The target is a nucleotidyltransferase-like protein from Schleiferia thermophila, or possibly one domain of it. The site is a mostly helical surface where aromatic and leucine side chains lie among polar and charged ones. The binder is a nanobody, numbered sequentially along its chain rather than by an antibody scheme. Every structure and binding outcome here comes from computer prediction, not measurement.

Target sequence: MIFGISYSIPEVILKLSEINESTALLAGKYHDVQYLCSFFKVKVLYLVGSAARAQHQQGEDFDFLVDFTENNPDERAKLLIALKNQLNSLFNIHIDLYEINDPEVEQPIHHKSEKILIYRK

Starting nanobody: QVQLQESGGGLVQPGGSLRLSCAASGSISSLDAVGWYRQVPGKERELVATIFSNGKKLFADSARGRFTISRGNAKNTVYLQMNNLKPEDTAVYYCWSFRYRSSDGETWGQGTQVTVSS

The site's hydrophobic part includes the target's Y35, L36, F39, F40 and L79, while its polar residues include D32, E70, E75, K78 and Q86. Each trial makes one change to the best design so far and is compared with that design.

The binder's R101, in CDR3, forms a salt bridge with the target's E70 and rests against E75. What happens with R to T at position 101?

Prediction: The change scores below the starting design. Threonine makes no lasting contact, and the binder's Y100 trades its hydrogen bond to E70 for one to the target's F39 backbone. The short side chain probably cannot reach far enough.

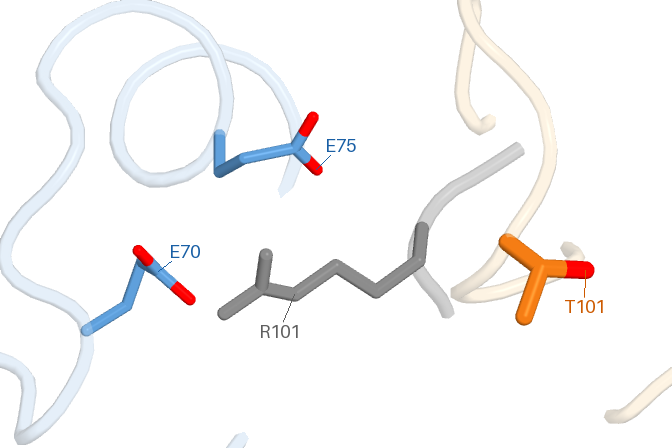
R to T at position 101 near the target's E70 and E75, with the old side chain gray, the new one orange and target residues blue. Only one of the repeated predictions is pictured each time, with dashes for its possible hydrogen bonds; the text follows the consensus of the predictions, so the two can differ.

Also in CDR3, the binder's S103 hydrogen-bonds through its backbone to the target's K78. How does S to R at position 103 fare?

Prediction: It scores about level, so serine stays. Arginine keeps the backbone bond and adds nothing, suggesting that its side chain finds no partner.

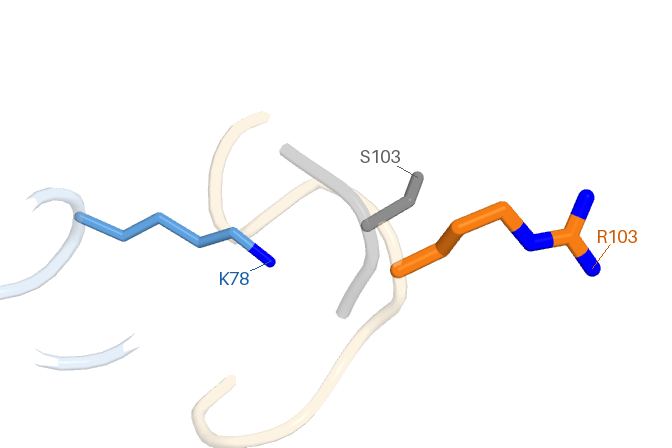
S to R at position 103, with the target's K78.

With that same backbone bond to K78 as the starting point, what does S to W at position 103 do?

Prediction: This is a predicted loss. The bond survives, and the contacts do not explain the decline.

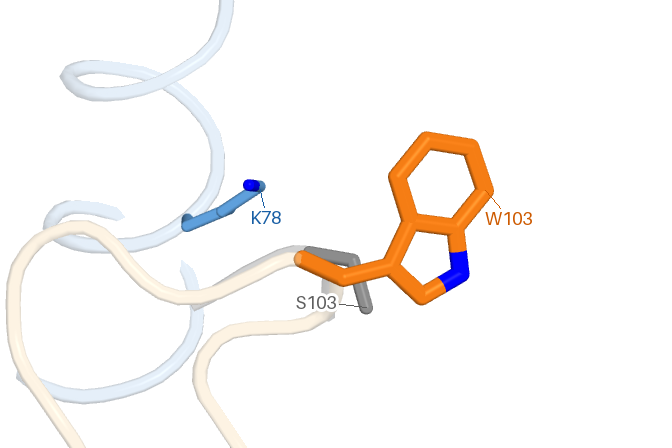
S to W at position 103, with the target's K78.

In CDR2, the binder's T50 hydrogen-bonds to the target's Q86. What follows from T to R at position 50?

Prediction: The change is predicted to be very harmful, and no reliable bound structure emerges. A long, charged side chain may not fit where a small polar one meets the target's helix.

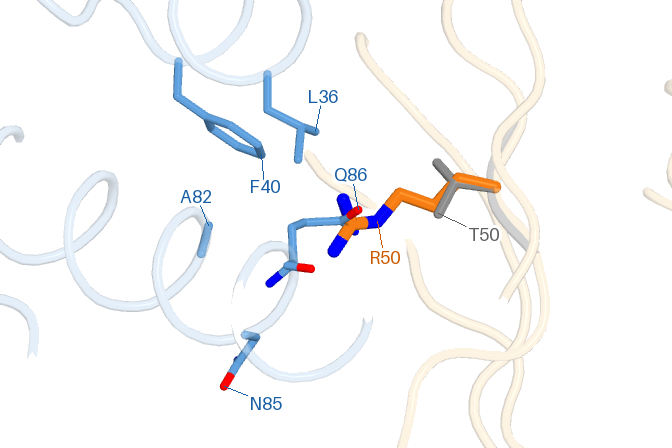
T to R at position 50, laid onto the earlier design's pose, with the target's L36, F40, A82, N85 and Q86.

The binder's Y100, in CDR3, lies against the target's K41 and L79 and hydrogen-bonds to E70. What about Y to A at position 100?

Prediction: It scores far below the starting design, with no dependable placement on the target. Removing the ring probably leaves an important hydrophobic surface uncovered.

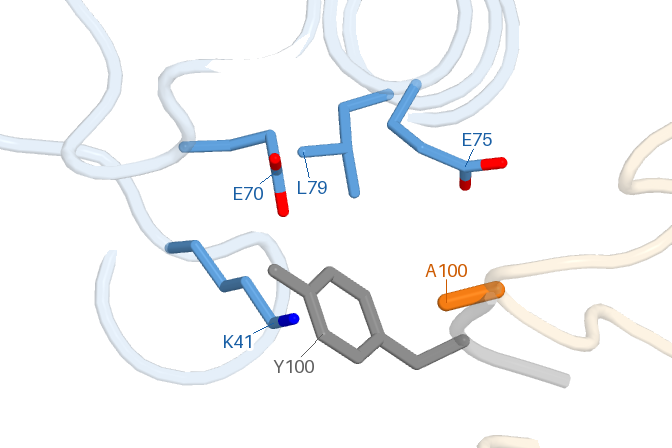
Y to A at position 100, with the target's K41, E70, E75 and L79.

The binder's T50 still has its hydrogen bond to the target's Q86. How does T to L at position 50 compare?

Prediction: The predicted loss is large, and the binding arrangement is again uncertain. Leucine is bigger than threonine and its side chain cannot hydrogen-bond, so size, polarity or both may matter.

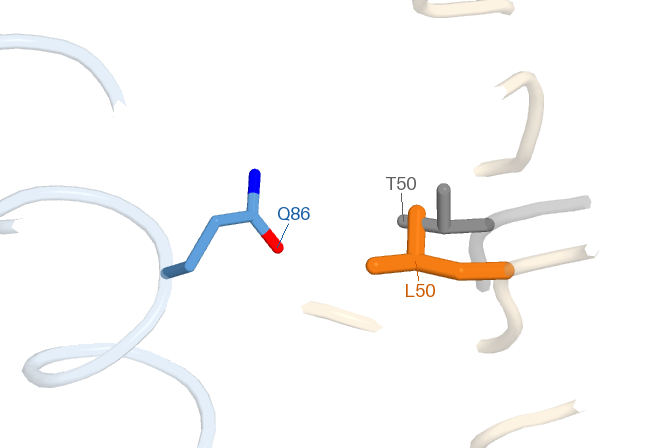
T to L at position 50, with the target's Q86.

The binder's K56, in CDR2, leans on the target's Y35. What comes of K to Y at position 56?

Prediction: It scores above the starting design and becomes the best design so far. Tyrosine touches the target's H31 and Y35 and hydrogen-bonds to its D32, while the binder's L58 gains contact with L90. A ring with a polar tip likely suits this mix of aromatic and acidic neighbors.

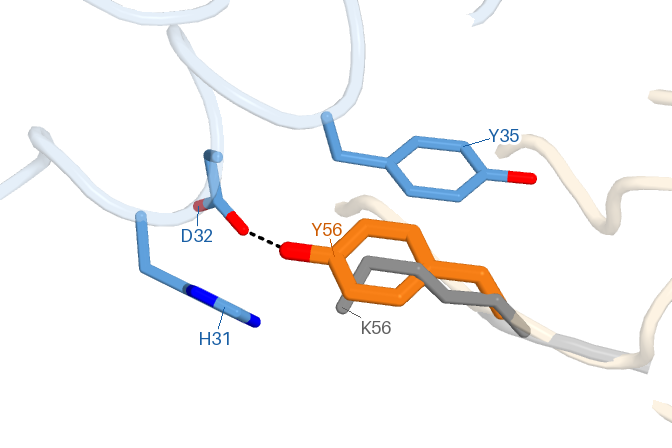
K to Y at position 56, with the target's H31, D32 and Y35.

In this design, the binder's R101 retains its salt bridge to the target's E70. What is the effect of R to S at position 101?

Prediction: The result is a large predicted loss. Serine only grazes the target's E75 and K78. The binder's Y56 also loses contact with H31, and its S103 loses the bond to K78. A small residue here may unsettle the wider interface.

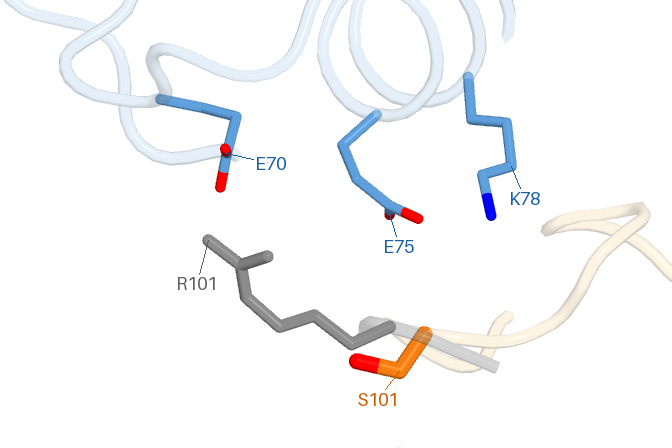
R to S at position 101, with the target's E70, E75 and K78.

The binder's Y56 sits against the target's H31 and Y35 and bonds to its D32. Where does Y to N at position 56 lead?

Prediction: It falls far below the best design so far, and the modelled complex is unreliable. Asparagine can hydrogen-bond, but probably lacks the reach and packing surface of tyrosine or even lysine.

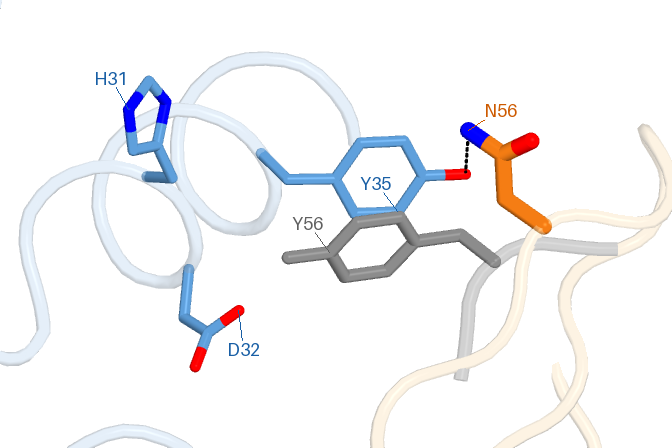
Y to N at position 56, with the target's H31, D32 and Y35.

Given the salt bridge from the binder's R101 to the target's E70, how does R to H at position 101 turn out?

Prediction: The change is predicted to be harmless but no improvement, so arginine stays. Histidine only brushes E70 and E75. The salt bridge therefore seems dispensable, and bulk may be what threonine and serine lack, though the contacts do not establish this.

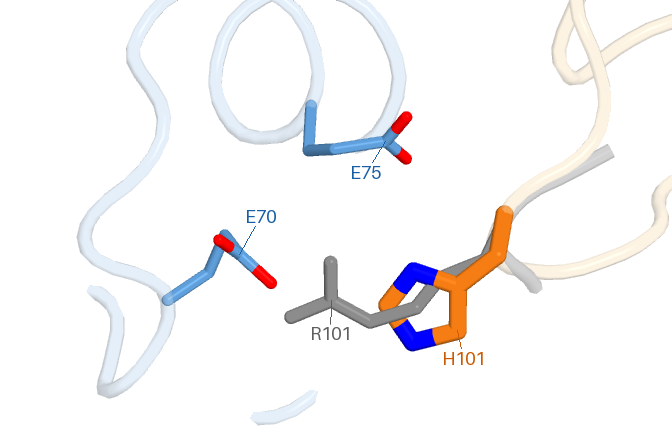
R to H at position 101, with the target's E70 and E75.

The binder's Y100 now rests on the target's F39, K41 and L79 and hydrogen-bonds to the F39 backbone. What does Y to M at position 100 bring?

Prediction: It scores about the same and is not kept. Methionine touches the same residues without the hydrogen bond, and the binder's S103 loses its bond to K78. A long hydrophobic side chain can apparently stand in for the ring.

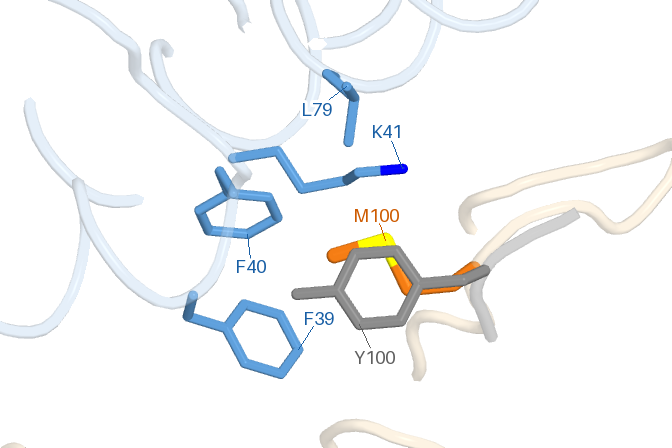
Y to M at position 100, with the target's F39, F40, K41 and L79.

Starting again from the binder's Y100, with its packing and its bond to the target's F39, what happens with Y to F at position 100?

Prediction: A predicted gain makes this the best design so far. Phenylalanine keeps the packing on F39, K41 and L79, and the binder's R101 adds a backbone hydrogen bond to the target's E75. Without the hydroxyl, the ring may settle more comfortably into these largely nonpolar surroundings.

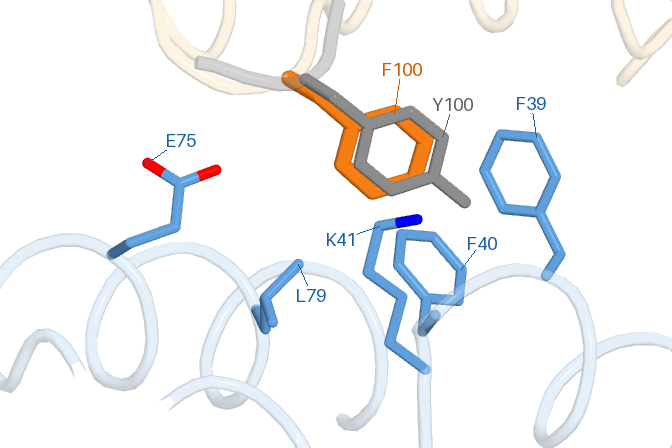
Y to F at position 100, with the target's F39, F40, K41, E75 and L79.

In CDR2, the binder's F52 covers the target's Y35, L36 and F39. How does F to L at position 52 fare?

Prediction: It is predicted to be very harmful. Leucine reaches only F39, and the binder's N54 loses its hold on Y35, although F100 picks up the target's F40. The broad ring likely spans this patch in a way leucine cannot.

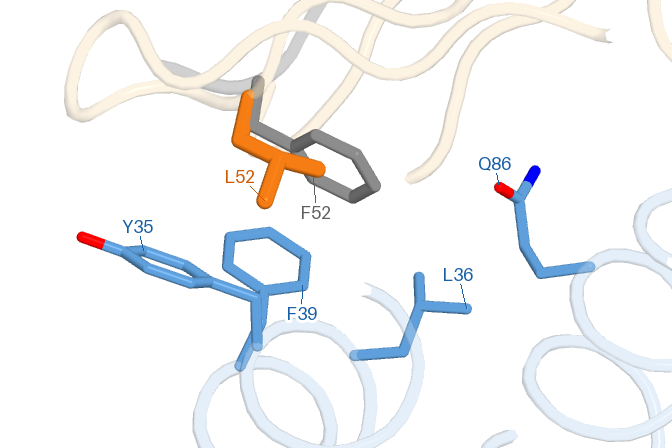
F to L at position 52, with the target's Y35, L36, F39 and Q86.

The binder's N54, also in CDR2, touches and hydrogen-bonds to the target's Y35. What follows from N to D at position 54?

Prediction: The change is predicted to be helpful and is carried forward. Aspartate keeps the same contacts, while the binder's Y37 gains a hydrogen bond to N85 and its F100 reaches F40. A carboxylate may accept the tyrosine's hydrogen bond better, though the distant shifts could also contribute.

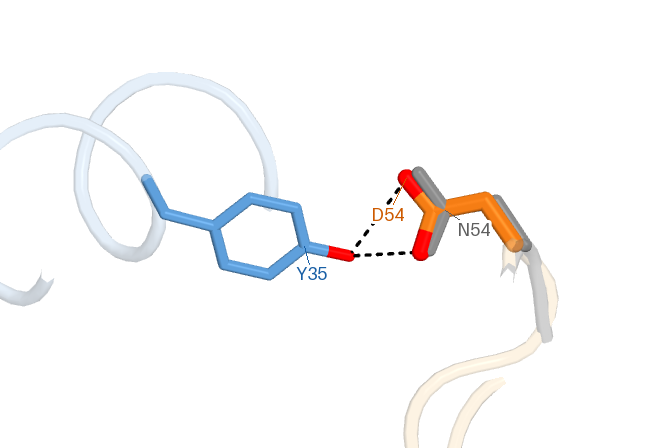
N to D at position 54, with the target's Y35.

The binder's S102, in CDR3, makes only faint contact with the target's K78. What does S to W at position 102 do?

Prediction: There is no clear gain or loss, so serine stays. The residue bonds to K78 through its backbone, but the ring finds nothing to pack against.

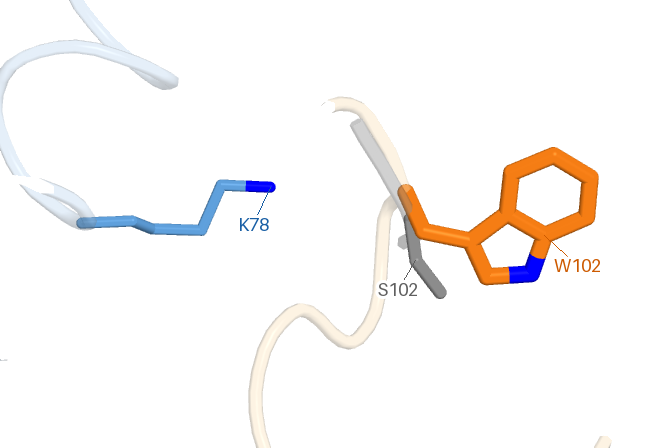
S to W at position 102, with the target's K78.

From the same light contact between the binder's S102 and the target's K78, how does S to Y at position 102 compare?

Prediction: It too scores level and is not kept. Again only a backbone bond to K78 appears, suggesting that the side chain matters little here.

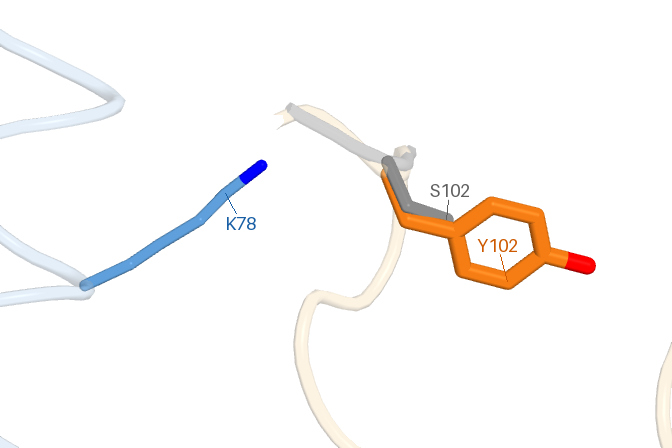
S to Y at position 102, with the target's K78.

The binder's F100 nestles among the target's F39, F40, K41 and L79. What comes of F to L at position 100?

Prediction: It scores below the best design so far. Leucine just skims F39, K41 and L79. Being hydrophobic seems insufficient without the reach of phenylalanine or methionine.

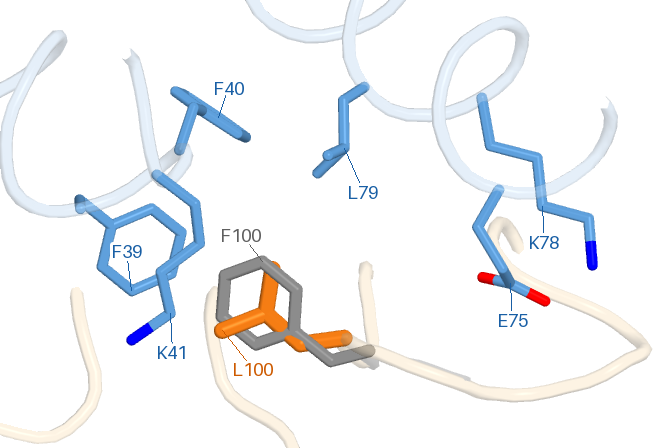
F to L at position 100, with the target's F39, F40, K41, E75, K78 and L79.

The best design overall carries K to Y at position 56, Y to F at position 100 and N to D at position 54. It scores far above the starting nanobody, and its interface is predicted with confidence.

Final nanobody: QVQLQESGGGLVQPGGSLRLSCAASGSISSLDAVGWYRQVPGKERELVATIFSDGYKLFADSARGRFTISRGNAKNTVYLQMNNLKPEDTAVYYCWSFRFRSSDGETWGQGTQVTVSS

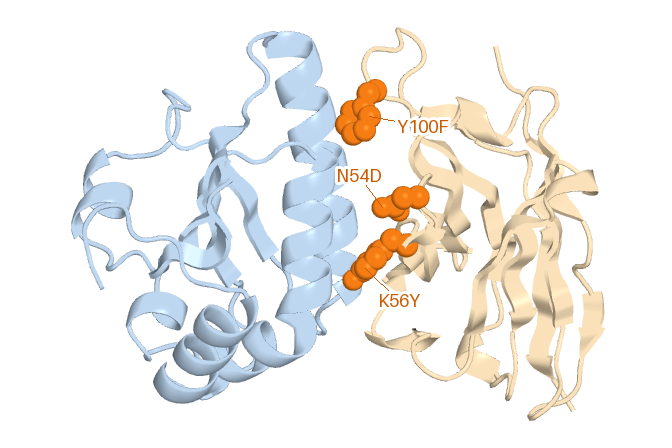
The whole final complex, with the target pale blue, the binder pale orange and side chains that differ from the start as orange spheres.

The predictions favor a binder that covers the target's hydrophobic patch with rings: phenylalanine at position 52 over Y35, L36 and F39, and phenylalanine at position 100 among F39, F40, K41 and L79. At the patch's edge, they favor tyrosine at 56 reaching the target's D32 and aspartate at 54 bonding to Y35. Position 50 does best with small, polar threonine facing Q86, and position 101 with a sizable residue, arginine or histidine, near E70 and E75. The binder's L58, D61 and F98 also contact the target but remain untested.

The predictions discourage leucine or arginine at 50, leucine at 52, asparagine at 56, alanine or leucine at 100, and small residues at 101. Extra bulk at 102 and 103, which meet the target's K78 through their backbones, brings no predicted gain, and tryptophan at 103 is best avoided.